# Mutating a helical minibinder against an AbiEi antitoxin domain protein

The target was a transcriptional regulator of the Pseudomonas aeruginosa group, containing an AbiEi antitoxin N-terminal domain: MTRLKLIRVLNELAAQGIWCISHRNLGRLFGEAGKGLTVALARHSKDQLITRLGKGFYLVPNAPRPLNHLEQLANWLRPDDWFYLSLESALHEADWISQIPNRLTFMTSGRSYVYDTSVGIIEFVHTERSPDEWLPQTRLNDFRGIRIAPPELALQDLKRVGRNLDLVRPEDERD

The starting binder had 63 residues: DKEEQIKQLENQLFRMFKLFFRFIRELGGTDNPDIKEQLKKKYAKKFIQDFALFFVLVKLFED

Co-folded model of the target and the binder:
């Protein structure tokens, strides 16, 4: 891929409202793959024509980011795993924790991992909880594109993980 | 080259059809309405990405 063609592709991606794109999809746009693609993208990233977000994703320069960009990124990072918002993030949204978390926290069928990216921090925590248990308790937020645990489930998950329980408001203050 | 651009558009269209057929098979493979909802959301995201790539290729072809 040439420098000029990369700039044209990135500008068209931005015009289409695409703020983030995978390594594989960039390869499809250029008809490139394998080690040659990896080397070319590394060179252009070093030259600051494109920015890595991590794990084979790239930031499209000058593309506006939507308000739900972290939720979108979570879905792109875990396309085949299920996950739901829980733990500190869900507890804070329900006002059971007053401290603003520095990340979105999810329970997932996949492996535990923290994606520390230039646009935000996304944490996935593995759970053995089955879909039969969490699907009836969670609600899909259509705009955000994620399922969200109610605070009772989020607290159960936090207790199983065994952290930050001192941040949770006493029961008589949770209304 | 125009012929290469036509090939790229054709290849992208084939990927989109394969994704659509895969969705239909997975959707028809379950009667659980909660699983159907998850499949629809999963594949809607994949379709949005593939359609955007197709339109980028179309735009570059006209230049």
């Amino acid at each position: 891929m040439t420098r000029l063609k990369l700039i044209r592709v990135l500008n068209e991606l931005a015009a289409q409202g695409i703020w983030c794109i995978s390594h594989r999809n960039l390869g499809r746009l250029f008809g490139e793959a394998g080690k040659g693609l990896t080397v070319a993208l590394a060179r252009h990233s070093k030259d600051q024509l494109i920015t890595r977000l991590g794990k084979g994703f790239y930031l499209v320069p000058n593309a506006p980011r939507p308000l739900n960009h972290l939720e979108q990124l979570a879905n792109w990072l875990r396309p085949d795993d299920w996950f739901y918002l829980s733990l500190e993030s869900a507890l804070h949204e329900a006002d059971w924790i007053s401290q603003i978390p520095n990340r979105l926290t999810f329970m997932t069928s996949g492996r535990s991992y923290v994606y520390d990216t230039s646009v935000g921090i996304i944490e996935f925590v593995h759970t053995e909880r089955s879909p039969d248990e969490w699907l009836p308790q969670t609600r899909l937020n259509d705009f955000r594109g994620i399922r969200i645990a109610p605070p009772e489930l989020a607290l159960q998950d936090l207790k199983r993980v065994g952290r930050n329980l001192d941040l949770v408001r006493p029961e008589d203050e949770r209304d | 080259d125009k012929e290469e651009q036509i090939k790229q558009l054709e290849n992208q269209l084939f990927r989109m059809f394969k994704l659509f057929f895969r969705f239909i098979r997975e959707l028809g493979g379950t009667d659980n309405p909660d699983i159907k909802e998850q499949l629809k959301k999963k594949y809607a995201k994949k379709f949005i990405q593939d359609f955007a790539l197709f339109f980028v290729l179309v735009k570059l072809f006209e230049d």

The binder laid its second helix across the site. The early turns faced the target's Asp80, Leu140, Asp142 and Gly145, while the later turns covered a largely hydrophobic patch around the target's Leu13, Ile18 and Leu29, bordered by Arg8 and Glu12. The first helix reached the target's Arg28.

All structures and binding effects here are model predictions, and experiments might show something different. Each round mutated the parent, the best binder up to that point.

1. With alanine in place of Phe55, in the second helix, the binder scored level with the parent. The phenyl ring had only grazed the target's Gln16, and the methyl group did the same, so the ring seemed to contribute little. The parent was kept.

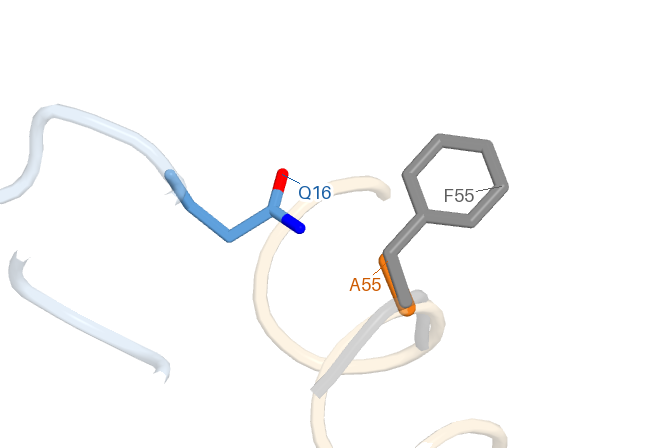
Alanine in place of Phe55 near the target's Gln16, with the old side chain gray, the new one orange and target residues blue. Each close-up shows one of several predicted models, with close polar atoms joined by dashes; a bond that most other predictions lack is treated as absent in the text.

2. Leucine in place of Gln8, in the first helix, was predicted to bind more tightly. The glutamine had brushed the target's Leu29, Phe30 and Gly31, whereas leucine settled against Phe30. An aromatic ring probably made a better partner for a hydrocarbon side chain than for a polar amide. This became the parent.

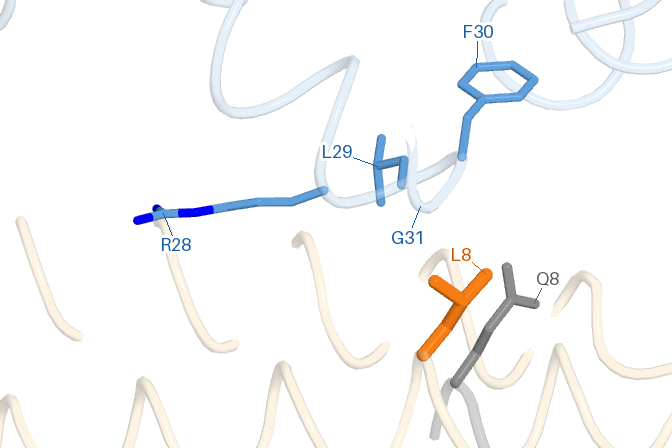
Leucine in place of Gln8, with the target's Arg28, Leu29, Phe30 and Gly31.

3. Methionines in place of Arg15 and Phe55 left predicted binding about the same. Met15 still lay against the target's Arg28, without bringing a second positive charge, and Met55 skimmed the target's Gln16. The binder's Gln38 also gained a hydrogen bond to the target's Arg147. These apparent advantages brought no net gain, and the parent stayed.

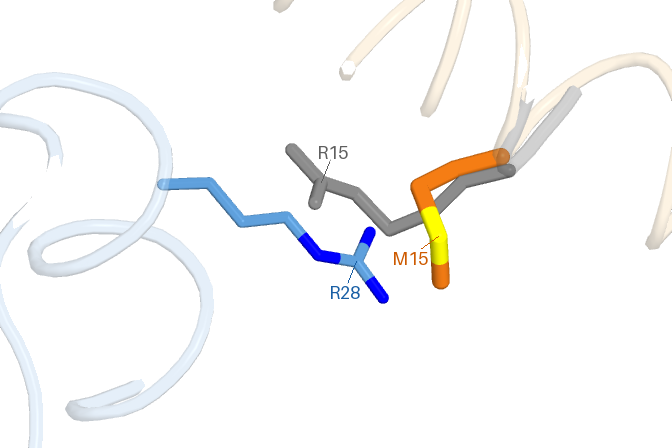
Methionine in place of Arg15, with the target's Arg28.

4. Serine in place of Leu53, with methionine in place of Leu57, scored below the parent and was dropped. Both leucines had rested on the target's Leu29. Serine kept that contact but lost the target's Asn25, while methionine extended to the target's Arg28. The pose shifted, trading several contacts and separating the binder's Leu8 from the target's Phe30. A small polar residue may have covered this patch poorly, though either mutation could have been responsible.

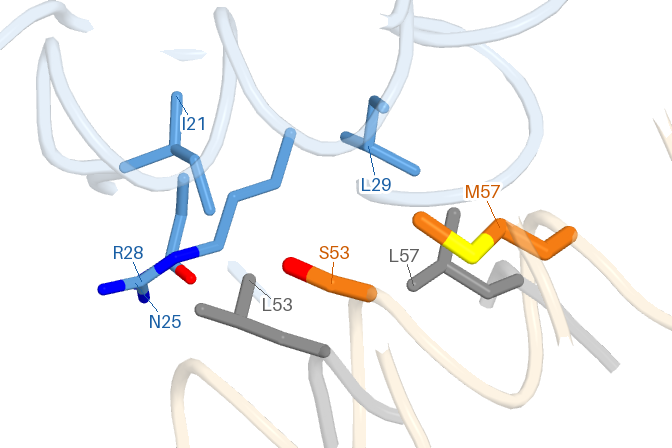
Serine in place of Leu53 and methionine in place of Leu57, with the target's Ile21, Asn25, Arg28 and Leu29.

5. The next round put valine in place of Leu8 and serine in place of Gln49, and predicted binding was much weaker. Valine, one carbon shorter, lost the target's Phe30 and only brushed the residues around it. Serine gave up the glutamine's light touch on the target's Trp76. Lost reach was a plausible cause, and both replacements are also poorer helix formers. Neither was kept.

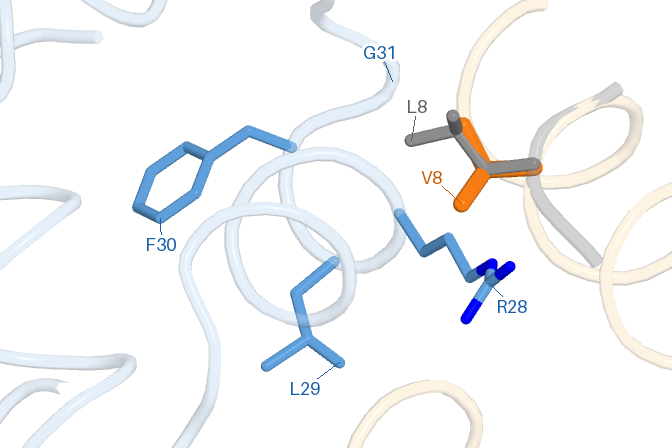
Valine in place of Leu8, with the target's Arg28, Leu29, Phe30 and Gly31.

6. A binder with glycine in place of Asp34 and glutamine in place of Lys59 was predicted to bind more weakly and was set aside. Glutamine stayed against the target's Glu12, as lysine had, but glycine kept little of the aspartate's contact with the target's Leu135. That loss, or added flexibility early in the second helix, seemed the likelier explanation.

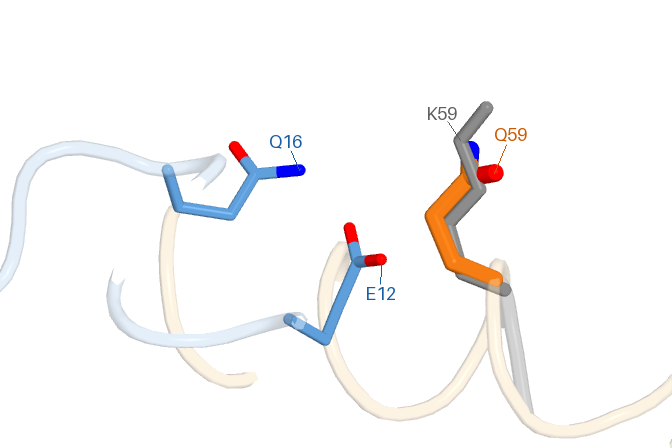
Glutamine in place of Lys59, with the target's Glu12 and Gln16.

7. Arginine in place of Gln49 and leucine in place of Phe55 scored about even with the parent, which was retained. Arginine added a glancing contact with the target's Asn25 to the existing one with Trp76, and leucine remained marginal at the target's Gln16. Neither side chain found a firm partner.

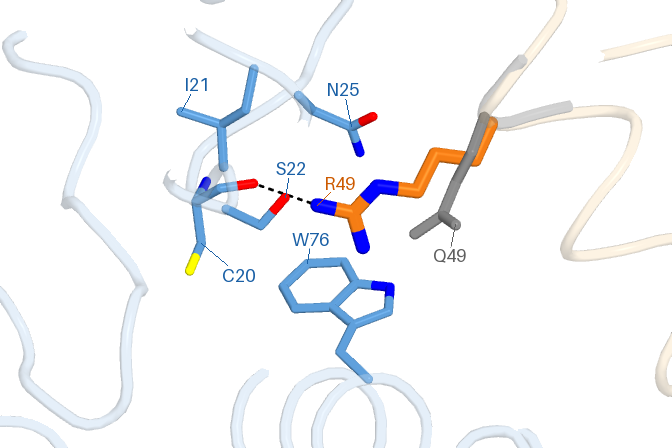
Arginine in place of Gln49, with the target's Cys20, Ile21, Ser22, Asn25 and Trp76.

8. Proline in place of Lys42, together with glutamate in place of Leu57, scored far below the parent and was discarded. The lysine had hydrogen-bonded to the backbone of the target's Asp81, and the leucine had covered the target's Leu29. The variant could not be placed reliably, so its contacts were unknown. A proline within a helix and a charge against a hydrophobic surface were both plausible causes.

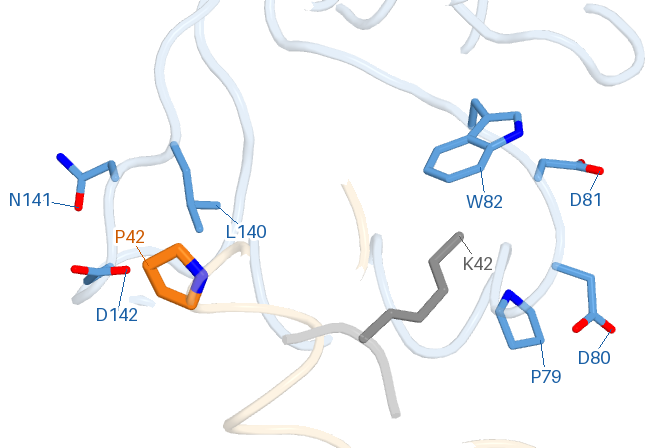
Proline in place of Lys42, overlaid on the parent's pose, with the target's Pro79 to Trp82 and Leu140 to Asp142.

9. With valine in place of Lys45 and tyrosine in place of Phe61, the design was predicted to bind more tightly. The lysine had only skimmed the target's Asn75 and Gly145, while the compact valine sat firmly against Asn75. The binder's Glu37 also gained a salt bridge to the target's Arg147. Neither aromatic residue at position 61 held a steady contact, which pointed toward valine without isolating its effect. Both mutations passed into the new parent.

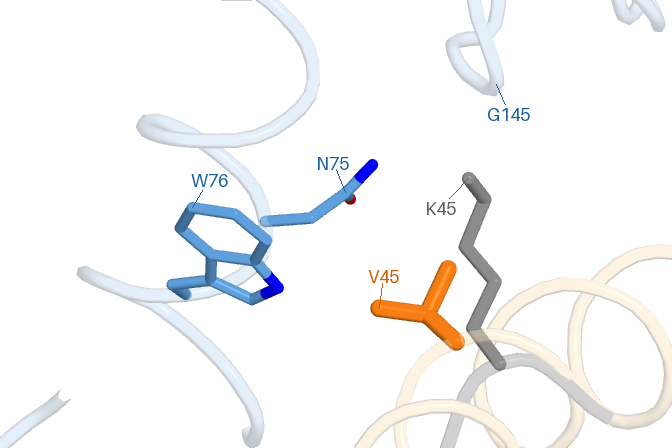
Valine in place of Lys45, with the target's Asn75, Trp76 and Gly145.

10. Tyrosine in place of Arg22 and leucine in place of Val56 weakened predicted binding, so the parent stood. Position 22, in the first helix, had no lasting target contact with either residue. Leu56 met the same target residues as valine: Glu12, Leu13 and Leu29. The binder's Lys59 gained a salt bridge to that glutamate, but its Leu8 left the target's Phe30. Extra bulk at 56 may have nudged the binder, though the contacts did not establish this.

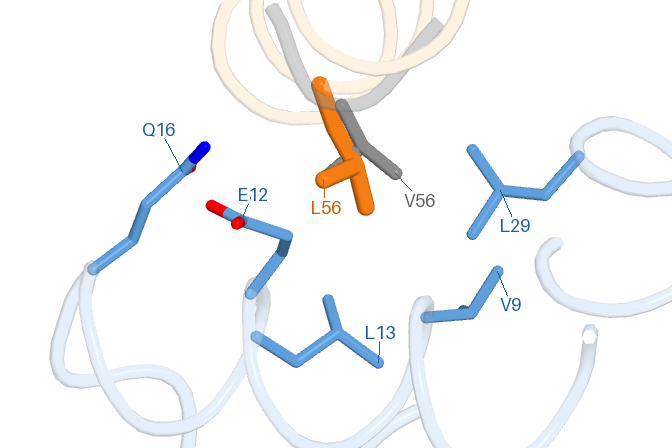
Leucine in place of Val56, with the target's Val9, Glu12, Leu13, Gln16 and Leu29.

11. Glutamate in place of Arg15, paired with lysine in place of Leu60, was predicted to bind much more weakly and was rejected. Glu15 replaced a like-charge pairing with salt bridges to the target's Arg24 and Arg28. Leu60 had lightly touched the target's Arg8 and Val9; lysine pressed against Val9 and hydrogen-bonded to the target's Leu29 backbone. The binder's Asp63 lost its salt bridge to the target's Arg8. Bringing a charge into hydrophobic surroundings may have cost more than the new bonds repaid.

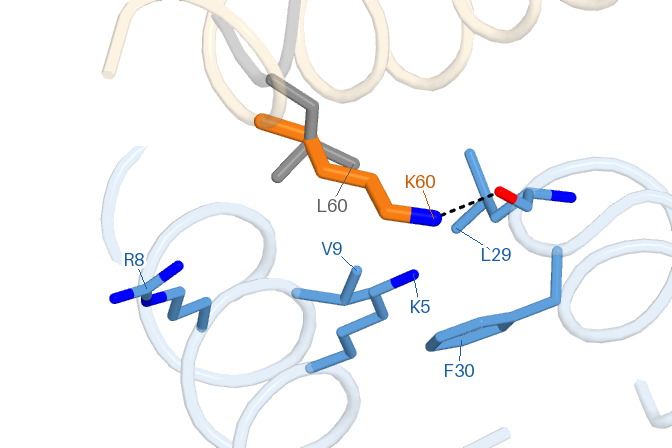
Lysine in place of Leu60, with the target's Lys5, Arg8, Val9, Leu29 and Phe30.

12. The variant with arginine in place of Glu37 and leucine in place of Ala52 scored below the parent and went no further. The glutamate had touched the target's Leu140 and paired with its Arg147; arginine lost both interactions and set one positive charge beside another. Leu52 met the target's Ile18 as alanine had. The charge reversal was the more evident suspect, although crowding at 52 remained possible.

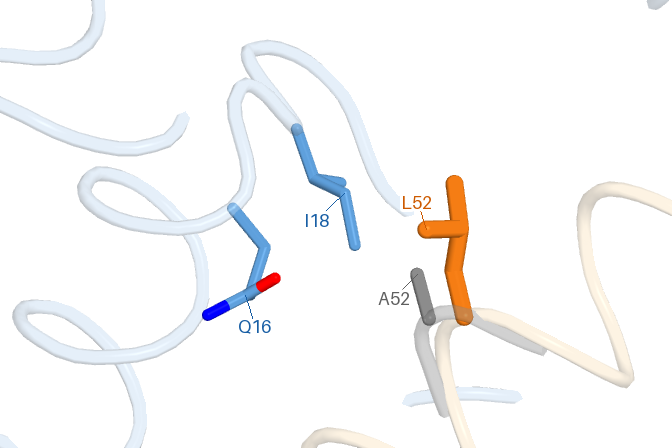
Leucine in place of Ala52, with the target's Gln16 and Ile18.

13. Glutamine in place of Asp34 and valine in place of Lys41 made no real difference to predicted binding, and the parent remained. Glutamine preserved the contact with the target's Leu135, while valine kept the target's Leu140 but lost Gly145. Neither original charge appeared essential, at least when both were removed together.

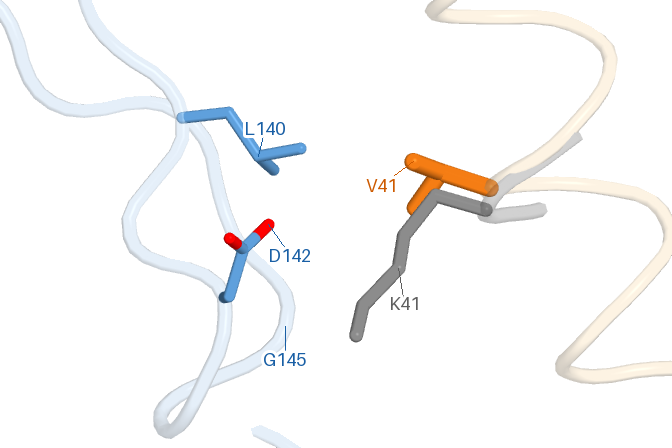
Valine in place of Lys41, with the target's Leu140, Asp142 and Gly145.

14. Histidine in place of Lys41 and leucine in place of Gln49 scored above the parent. Histidine kept the lysine's contacts with the target's Leu140 and Gly145 and added a hydrogen bond to the Gly145 backbone, a suitable job for a flat ring bearing an NH group. Leucine exchanged the glutamine's contact with the target's Trp76 for light touches on Ile18 and Asn25. The binder's Lys42 also gained the target's Arg78 backbone and Trp82. Credit could not be divided, and both mutations were carried forward.

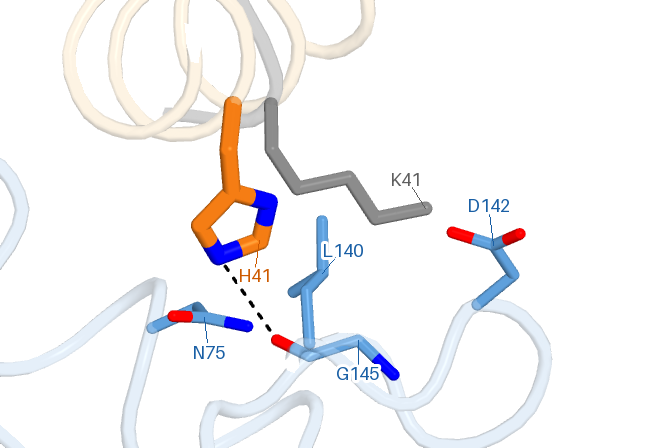
Histidine in place of Lys41, with the target's Asn75, Leu140, Asp142 and Gly145.

15. With valine in place of Ile35 and glutamate in place of Val56, predicted binding became far weaker, and the parent was kept. Position 35 moved from the target's Trp82 to Leu135. Glu56 lost the target's Leu13 and carried a negative charge next to the target's Glu12, while the binder's Ala52 and Lys59 lost their packing contacts. Repulsion and the cost of burying a carboxylate probably contributed.

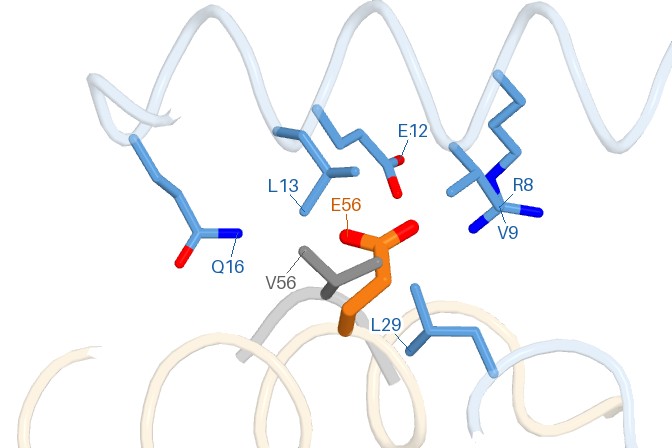
Glutamate in place of Val56, with the target's Arg8, Val9, Glu12, Leu13, Gln16 and Leu29.

16. Isoleucine in place of Leu53 and serine in place of Lys59 scored on a par with the parent and were not adopted. Isoleucine preserved the contacts with the target's Asn25 and Leu29, as a hydrophobic residue of equal size might. Serine stayed against the target's Glu12 and added hydrogen bonds to it and to Arg8, with no net benefit.

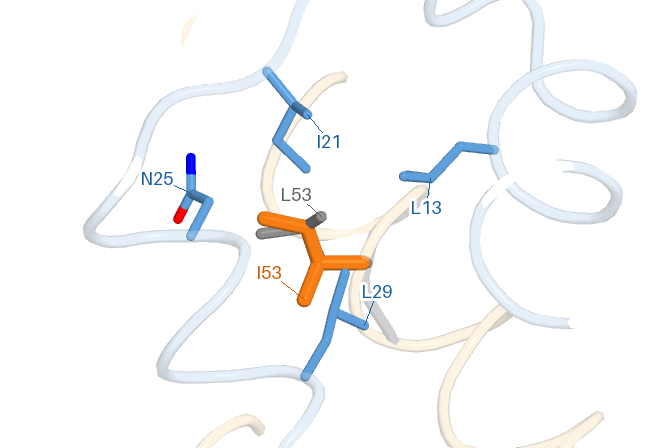
Isoleucine in place of Leu53, with the target's Leu13, Ile21, Asn25 and Leu29.

17. Tyrosine in place of Arg15 left predicted binding essentially unchanged. The ring lay against the target's Arg28, removing the like-charge pairing, and the binder's Asp50 formed a salt bridge with that arginine. As with methionine, the apparent repulsion seemed to have cost little. The parent stayed.

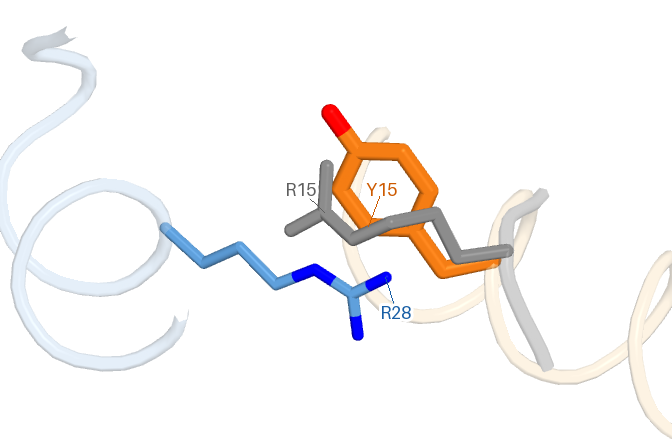
Tyrosine in place of Arg15, with the target's Arg28.

18. Alanine in place of Gln38 and glutamine in place of Val45 scored far below the parent and were dropped. Gln38 had lain against the target's Trp82 and Leu135, whereas alanine met only Trp134. Gln45 kept valine's contact with the target's Asn75 and added a hydrogen bond. However, the binder's Glu37, His41 and Lys42 lost interactions with the target's Arg147, Gly145 and Trp82, respectively. The pair seemed to loosen this whole end of the interface.

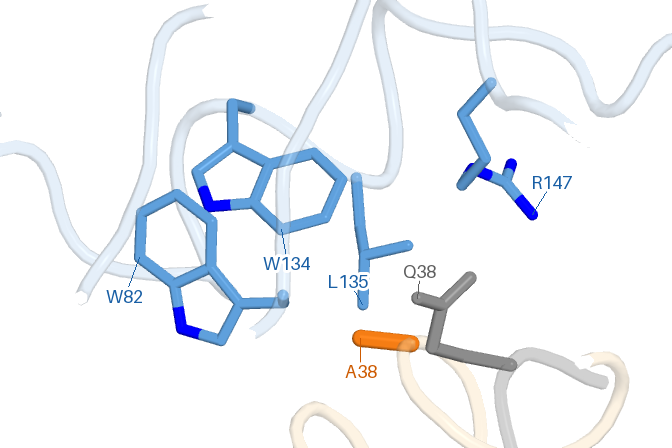
Alanine in place of Gln38, with the target's Trp82, Trp134, Leu135 and Arg147.

19. Serine in place of Lys59, this time alone, was predicted to bind about as tightly as the parent, which was retained. It kept the lysine's contact with the target's Glu12 and added a hydrogen bond, suggesting that a positive charge was unnecessary there.

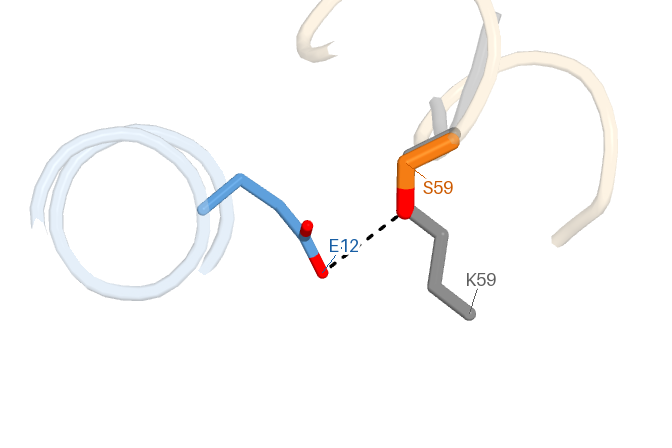
Serine in place of Lys59, with the target's Glu12.

The best design came from round 14 and carried Leu8, His41, Val45, Leu49 and Tyr61. It scored far above the starting binder, with a confidently predicted interface.

Its sequence was: DKEEQIKLLENQLFRMFKLFFRFIRELGGTDNPDIKEQLKHKYAVKFILDFALFFVLVKLYED

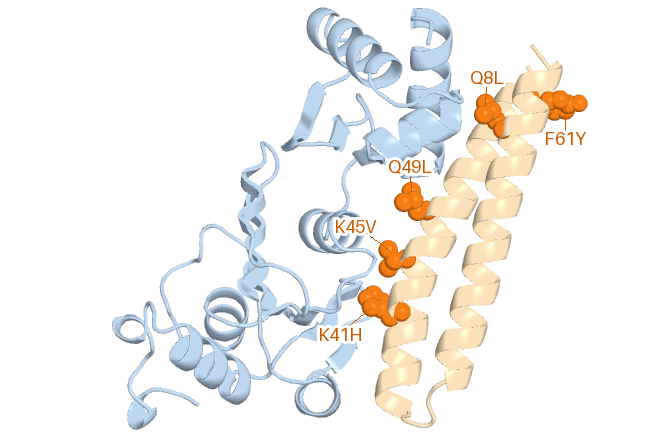
The final complex, with the target pale blue, the binder pale orange and side chains that differ from the start as orange spheres.

The predictions favored a binder that held both ends of the site. At the hydrophobic end, they favored leucine at binder position 8 against the target's Phe30, the only gain traced to a single mutation. Around the target's Val9, Leu13 and Leu29, they favored leucine or isoleucine at 53, valine at 56 and leucines at 57 and 60, with alanine at 52 beside the target's Ile18.

At the other end, they favored glutamate at 37 facing the target's Arg147, and Ile35, Gln38, Leu39 and Lys42 around the target's Trp82. The preferred design also set His41 at the target's Gly145 backbone, Val45 against the target's Asn75 and Lys46 beside the target's Asp80. These preferences were less certain, because they rested on paired mutations or on contacts alone.

Binder positions 15, 55 and 59 tolerated change without predicted gain. The modelled losses argued against charges at 56, 57 or 60, smaller side chains at 8, 38 or 53, a positive charge at 37, and glycine or proline in the second helix. Extra hydrogen bonds and salt bridges were not, by themselves, a reliable sign of tighter predicted binding.